Mutations in a nanobody directed at a Clostridium sigma factor

The surface covered by the binder was a helical face of a sigma-70 family RNA polymerase sigma factor from Clostridium, where nonpolar side chains lay among charged ones. The binder was a nanobody of 117 residues, numbered sequentially here, as is the target. All structures, and all verdicts on whether binding rose, fell or held, came from computation rather than measurement.

Target sequence: MSSRIKDKKIENIVSMYYADMQNAEAYESKVRYYNENKHRMKRDFTKEIQDIKEIVSEIRFKNKHLEEIINSLAPEEKKYVELKYKCKFSVTQIEDKMYIKDRSYYRIRKKILNHLDSALYLN

Starting nanobody: QVQLVESGGGLVQAGDSLRLSCAASGRAFSYYNLGWFRQAPGKERERVASITPSGGSTDYADSVKGRFTISRDNAKRTLYLQMNTLKPEDTAVYYCAASVTAFSEYWGQGTQVTVSS

This is the structural model for those sequences.
Amino acid sequence: MSSRIKDKKIENIVSMYYADMQNAEAYESKVRYYNENKHRMKRDFTKEIQDIKEIVSEIRFKNKHLEEIINSLAPEEKKYVELKYKCKFSVTQIEDKMYIKDRSYYRIRKKILNHLDSALYLN
Amino acid sequence: QVQLVESGGGLVQAGDSLRLSCAASGRAFSYYNLGWFRQAPGKERERVASITPSGGSTDYADSVKGRFTISRDNAKRTLYLQMNTLKPEDTAVYYCAASVTAFSEYWGQGTQVTVSS
């Protein structure tokens, strides 16, 4: 697999991780909404809450390994990953927010992609 | 946690229509993204169509746009693919898939669709 194709695959994996975690958070907010409003609405949301909890558990379980890898990154690498893949900022925006220039940007990017490649290889 | 069983495949003539069904088991069906995939011999499995949990958003491969329609009935826990104006190129094993993550995780056994010219 060429380095460019492998890098793109890794980037897609990380991007999908953040999409999954955002979905899990949205479902958790819905459970809070049901719990906060069940008395006012005079409804039993037990089935809905159970279904949502099952889905959230599945999302979080399937993403647990990648979550641990991301949480193990150095602080500047974790900030880069979040800005790039969660927030989807451009190169220029990331450079501004991290107070870095192109050379530092691409060095950090290469270091992170190599780290993720190595950590994901075991799967 | 869902099991999927496809049905409705068969041998048809070019130009014919066929409707595939996918029966699902498991109680959180309405929360799954669902899709139809297909795999012709010697080719990679490809996405044909997908549909969001609510049914409010659908997406199609370019090769089937305007001819195929994906739909779901959450009350019956069933996914459908209406295939119109079938072509020999549509010959493949068709798979139902479900996911709550970025990766498609649950697959049916597949149903063969063969379109003769």

Each round was compared with the reference, meaning the best design up to that point. The first reference was the starting nanobody, which could not be placed reliably on the target.

1. Mutating the binder's Arg27 to Thr and Tyr31 to Met, both in CDR1, brought predicted affinity down. The pair removed a positive charge and an aromatic ring. Neither design had a dependable position on the target, so no contact could explain the decline.

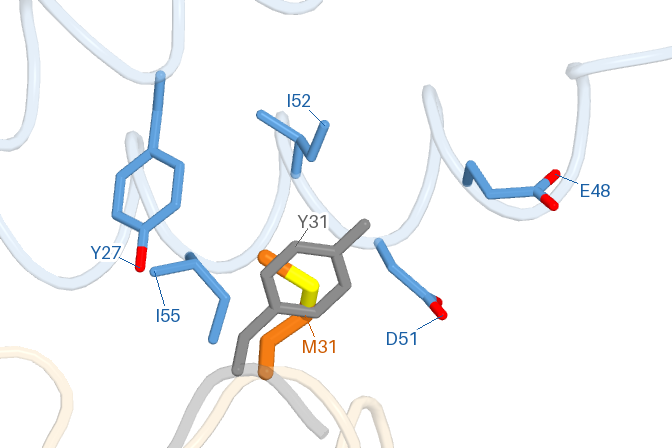
Tyr31 to Met near target Tyr27, Asp51, Ile52 and Ile55, with the old side chain gray, the new one orange and target residues blue. These views use one predicted model apiece and draw its polar contacts as dashes; the text follows the consensus of the predictions, so the two can differ.

2. The variant with Tyr31 to Met alone behaved as a weaker binder in the model. Exchanging the ring for a flexible chain was thus unfavorable even with Arg27 intact, although the binding geometry remained unresolved.

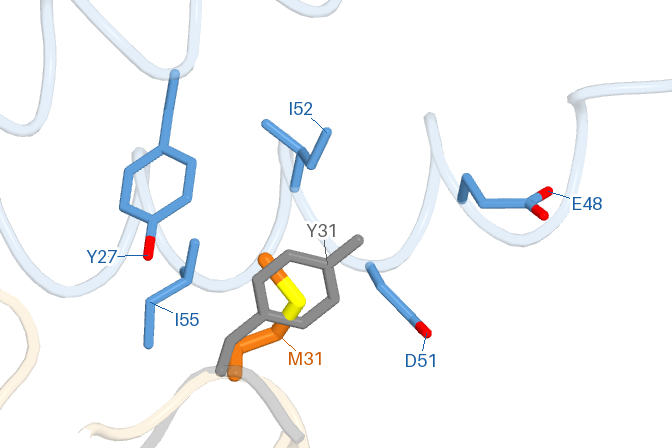
Tyr31 to Met near target Tyr27, Glu48, Asp51, Ile52 and Ile55.

3. Introduced into CDR3 of the reference, Thr101 to Val loosened predicted binding. Valine keeps the shape of threonine but has a methyl in place of its hydroxyl. That polar group may have mattered, but the placement was too uncertain to tell.

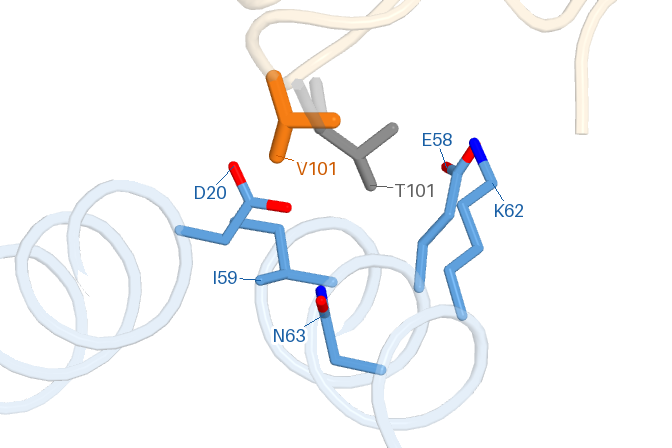
Thr101 to Val near target Asp20, Ile59 and Lys62.

4. Carrying Tyr106 to Phe in CDR3, the binder was expected to attach less firmly. The mutation kept the ring and removed its hydrogen-bonding hydroxyl. Again there were no trustworthy contacts to compare.

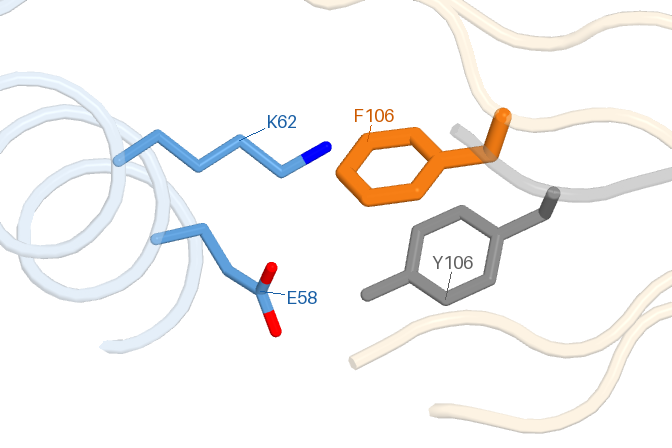
Tyr106 to Phe near target Glu58 and Lys62.

5. With the reference as the baseline, Glu105 to Arg in CDR3 raised predicted affinity, and the variant became the new reference. The binder now took up a defined position, yet Arg105 made no persistent contact with the target. The charge reversal may have suited the acidic residues of this face or altered the loop's shape; the contacts did not explain the gain.

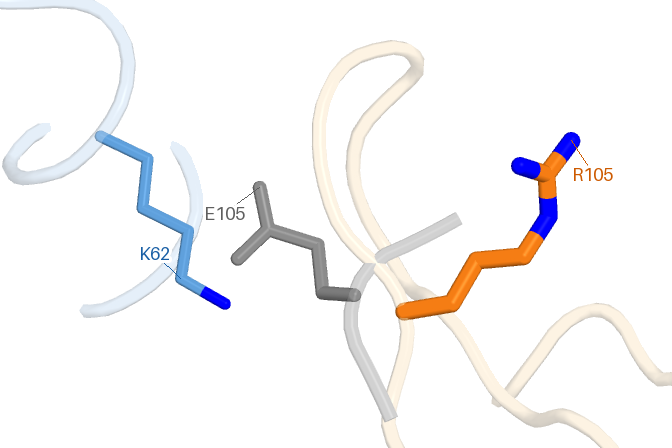
Glu105 to Arg, shown with target Lys62.

6. Ser104 to Gln in CDR3 sent predicted affinity sharply down. The serine had formed a hydrogen bond with target Lys62, whereas the glutamine variant had no clear binding mode. Glutamine can also accept hydrogen bonds, so its longer, flexible chain may simply have fitted poorly.

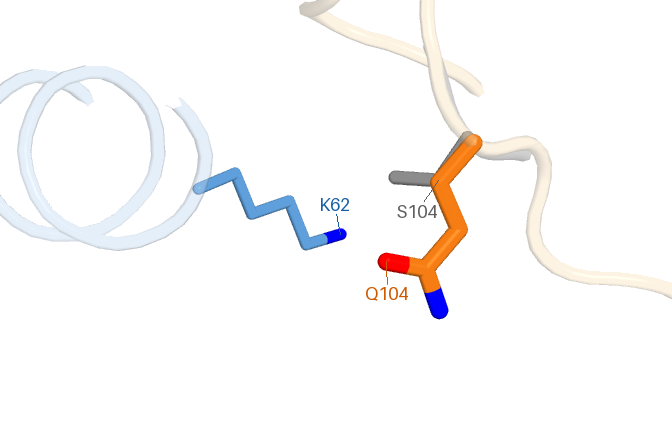
Ser104 to Gln near target Lys62.

7. The variant combining Ser54 to Glu in CDR2 with Ser104 to His behaved as an improved binder in the model and replaced the reference. Binder position 54 had no lasting target contact before or after. His104 rested against target Lys62 in place of the serine's hydrogen bond, while the binder's Arg27 lost a hydrogen bond to target Gln50. Neither mutation was tested alone, so the credit could not be divided.

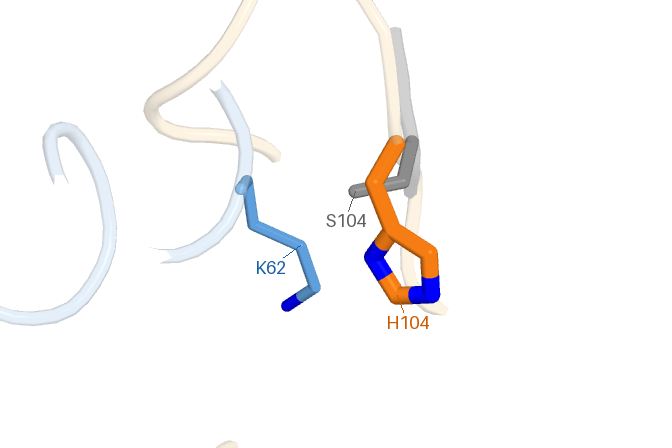
Ser104 to His near target Lys62.

8. Engineered into this reference, Tyr106 to Lys greatly loosened predicted binding. The tyrosine had both lain against target Glu58 and formed a hydrogen bond with it. Although lysine offered a complementary charge, the complex became ill defined, suggesting that charge could not replace the ring and hydroxyl.

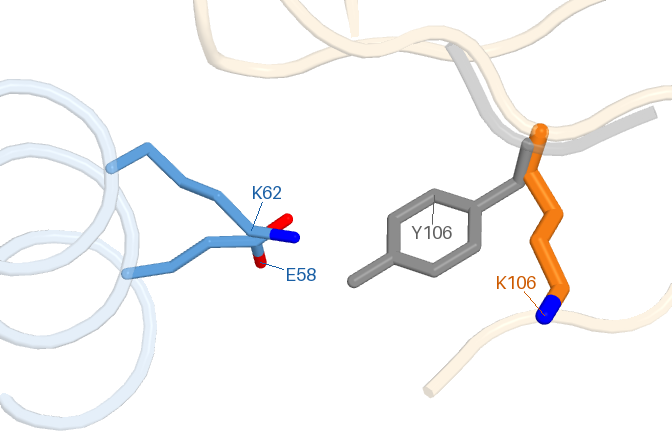
Tyr106 to Lys near target Glu58 and Lys62.

9. Carrying His104 to Ile, the binder was predicted to attach far less firmly. The histidine had packed against target Lys62, and no reliable arrangement emerged with isoleucine. A branched, nonpolar side chain was perhaps a poorer neighbor for the lysine than a flat, polar ring.

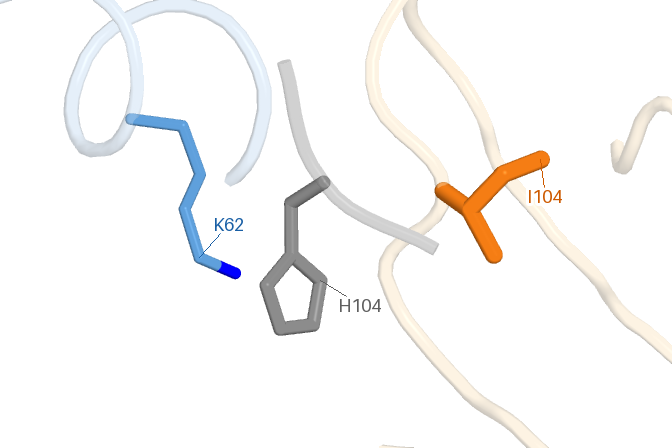
His104 to Ile near target Lys62, with the variant laid onto the earlier design's pose.

10. Relative to the reference, Thr101 to Tyr lowered predicted affinity substantially. The threonine had sat against target Ile59 and Lys62, but the tyrosine variant could not be positioned with confidence. The space was probably too small for an aromatic ring.

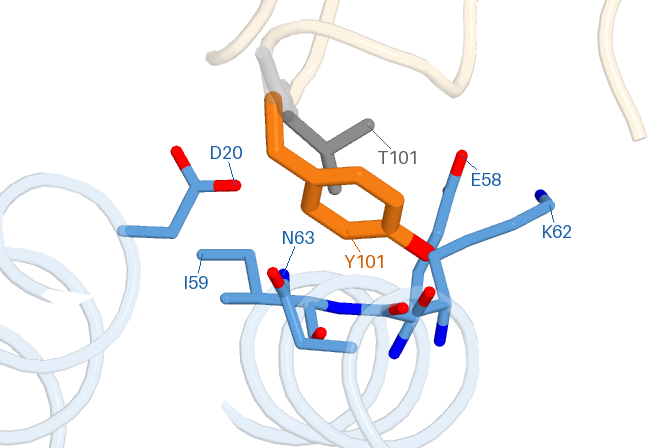
Thr101 to Tyr near target Asp20, Ile59 and Lys62, superimposed on the earlier design's pose.

11. Tyr31 to Lys produced a steep fall in computed affinity. The tyrosine had packed against target Tyr27, Asp51, Ile52 and Ile55, a largely nonpolar patch, and with lysine the model no longer settled on a placement. As with methionine, a flexible chain apparently could not supply the broad surface of a ring.

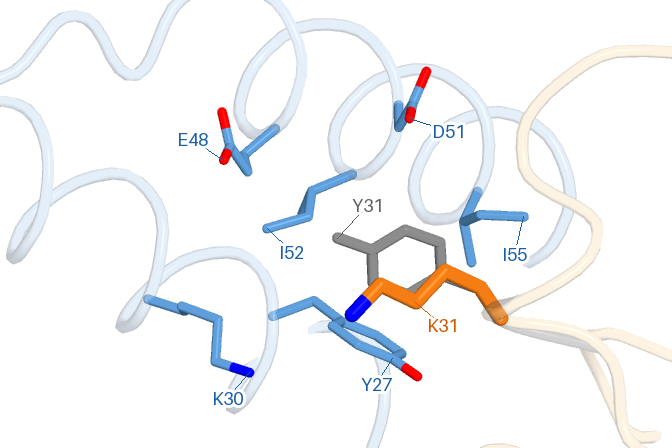
Tyr31 to Lys near target Tyr27, Asp51, Ile52 and Ile55, overlaid on the earlier design's pose.

12. The variant with Tyr32 to Trp in CDR1 behaved as a severely compromised binder in the prediction. The tyrosine had touched target Ile55 and formed a hydrogen bond with target Glu58. Tryptophan is bulkier and carries its donor group elsewhere, which may explain why the binding geometry became uncertain.

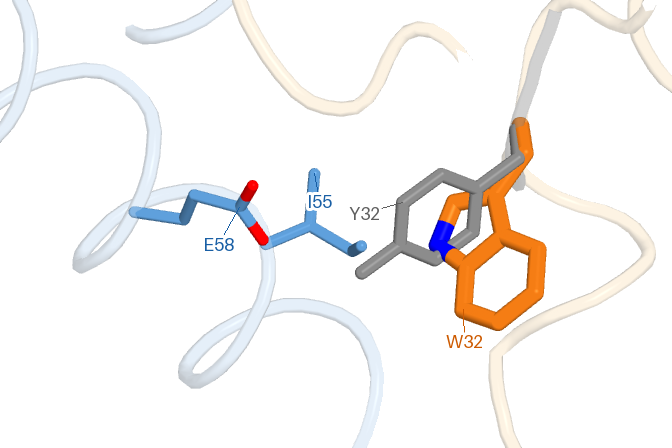
Tyr32 to Trp near target Ile55 and Glu58, laid onto the earlier design's pose.

13. Built into the reference, Thr101 to Asn markedly loosened predicted binding. The threonine's packing against target Ile59 and Lys62 gave way to an unresolved complex. Polarity alone was evidently insufficient, and the amide may have been too large or wrongly oriented.

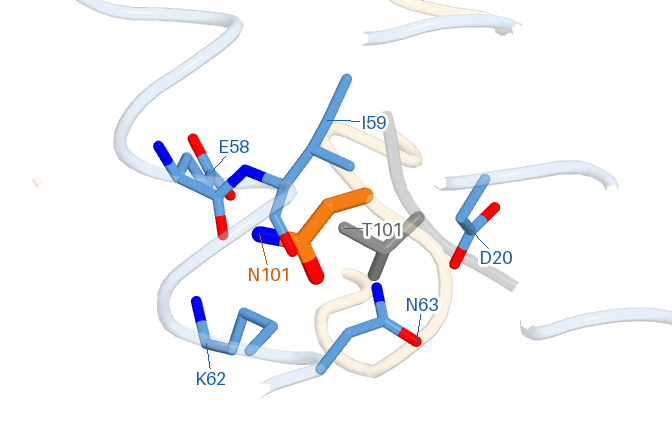
Thr101 to Asn near target Asp20, Ile59 and Lys62, superimposed on the earlier design's pose.

14. Carrying Tyr31 to Trp, the binder was expected to attach less firmly. Tryptophan kept the contacts with target Tyr27, Asp51, Ile52 and Ile55 and also reached target Lys30. An aromatic ring thus preserved the binding mode where lysine had not, but the contacts did not account for the decline. The larger ring may have fitted less comfortably.

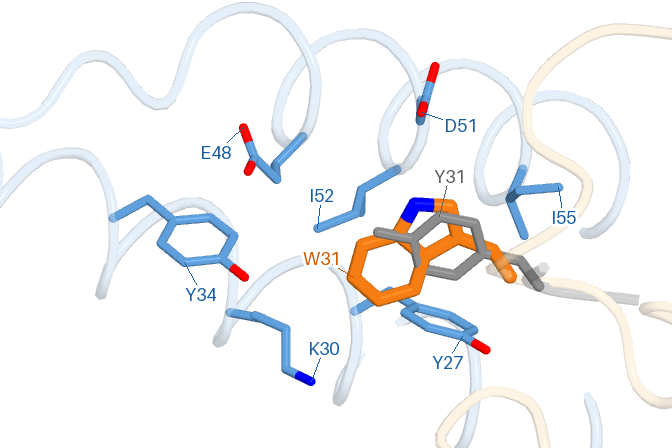
Tyr31 to Trp near target Tyr27, Lys30, Asp51, Ile52 and Ile55.

15. Against the reference, Thr101 to Ser raised predicted affinity by a wide margin and was carried forward. Serine gave up the contact with target Ile59, stayed against Lys62 and gained a hydrogen bond to Asp20. Because threonine also has a hydroxyl, removing its methyl plausibly allowed that group to turn toward the carboxylate.

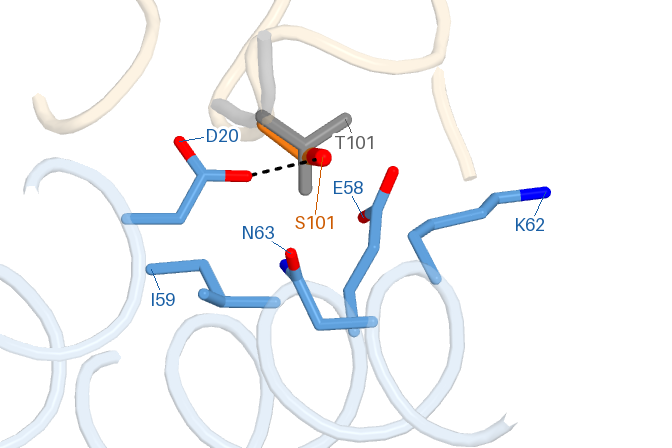
Thr101 to Ser near target Asp20, Ile59 and Lys62.

16. Tyr106 to Arg drove predicted affinity well below that of the new reference. Arginine formed a salt bridge with target Glu58, replacing the tyrosine's hydrogen bond and packing. Together with the lysine result, this suggested that a rigid ring lying against the glutamate was worth more than an ion pair.

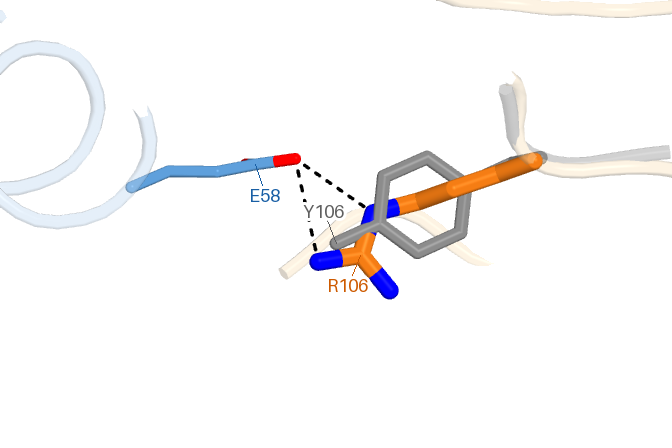
Tyr106 to Arg near target Glu58.

17. The variant combining Phe103 to Trp with Tyr106 to Phe, both in CDR3, behaved as a much weaker binder in the model and lacked a credible placement. Phe103 had nestled among target Ile13, Met16, Tyr17, Asn63 and Leu66, where tryptophan may have been too bulky. Phe106 could not keep the hydrogen bond to target Glu58 and had been unfavorable alone in round 4, so the loss could not be assigned to the tryptophan.

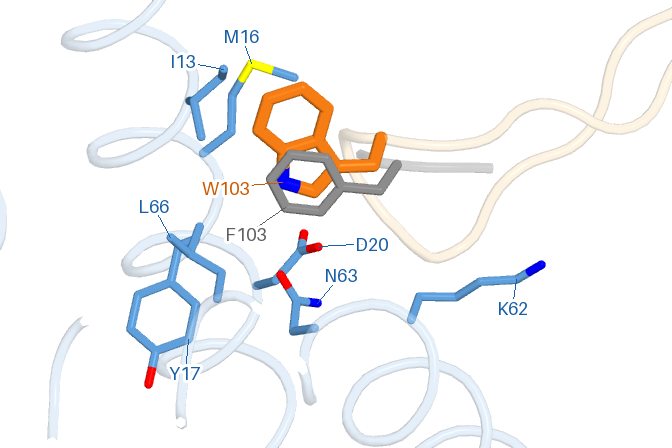
Phe103 to Trp near target Ile13, Met16, Tyr17, Asn63 and Leu66.

18. Engineered into the reference that now held Ser101, Tyr31 to Lys again greatly loosened predicted binding. The ring's contacts with target Tyr27, Asp51, Ile52 and Ile55 gave way to an indeterminate arrangement. The improvement in CDR3 apparently could not make up for this loss in CDR1.

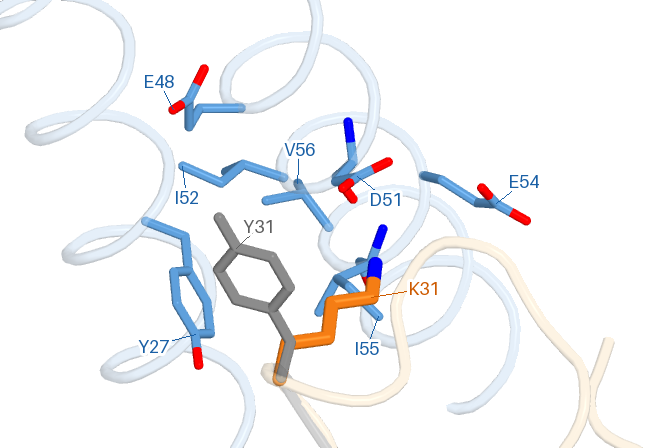
Tyr31 to Lys near target Tyr27, Asp51, Ile52 and Ile55, overlaid on the earlier design's pose.

19. Carrying Ser101 to Ala, the binder was predicted to attach much less firmly. Alanine still touched target Lys62 but lost the hydrogen bond to Asp20. Elsewhere, binder Phe103 lost contact with target Tyr17 and Asn63, and binder Arg27 with target Gln50; a new hydrogen bond from Tyr106 to target Lys62 did not compensate. Small size alone was therefore insufficient, and the serine hydroxyl probably helped to seat the loop.

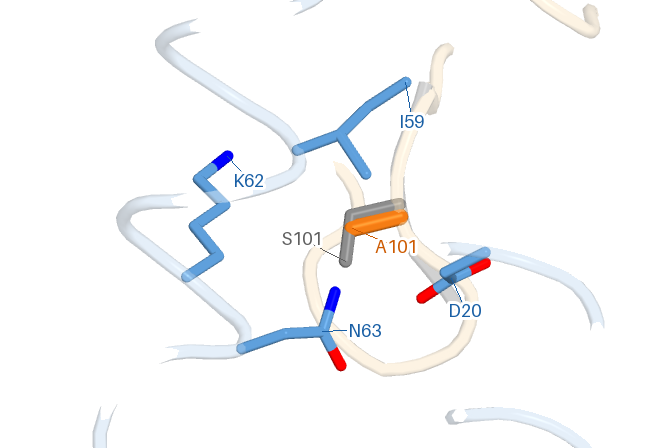
Ser101 to Ala near target Asp20, Ile59, Lys62 and Asn63.

The best design overall was that of round 15, which carried Ser54 to Glu, Thr101 to Ser, Ser104 to His and Glu105 to Arg. Its predicted binding was far better than that of the starting nanobody, and its interface was modelled with confidence.

Final nanobody: QVQLVESGGGLVQAGDSLRLSCAASGRAFSYYNLGWFRQAPGKERERVASITPEGGSTDYADSVKGRFTISRDNAKRTLYLQMNTLKPEDTAVYYCAASVSAFHRYWGQGTQVTVSS

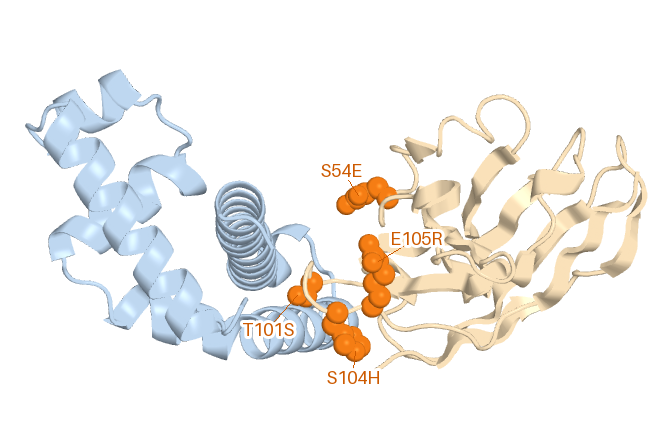
The final complex, with the target pale blue, the binder pale orange and the side chains that differ from the start as orange spheres.

Taken together, the predictions favored a binder that covered two largely nonpolar patches and formed hydrogen bonds with nearby carboxylates. At the first patch, tyrosine was the preferred residue at binder position 31, lying against target Tyr27, Ile52 and Ile55, with binder Ala28, Tyr32 and Val100 also covering Ile55. At its edge, binder Arg27 formed a salt bridge with target Asp51, despite lying close to the like charge of Lys47. The second patch, around target Ile13, Met16, Tyr17 and Leu66, held binder Phe103. Neither Arg27 nor Phe103 was varied alone.

Among the polar contacts, the predictions favored a small hydroxyl side chain, serine, at binder position 101 for target Asp20, which also bonded to the backbone of Ala102. They favored tyrosines at binder positions 32 and 106 for target Glu58, and accommodated histidine at 104 against target Lys62. Arginine was preferred to glutamate at 105, though without a steady contact. They weighed against replacing the interface tyrosines with flexible or charged chains, enlarging Tyr31 or Tyr32 to tryptophan, placing glutamine or isoleucine at 104, adding bulk at 101, and removing the hydroxyl at 101 or 106.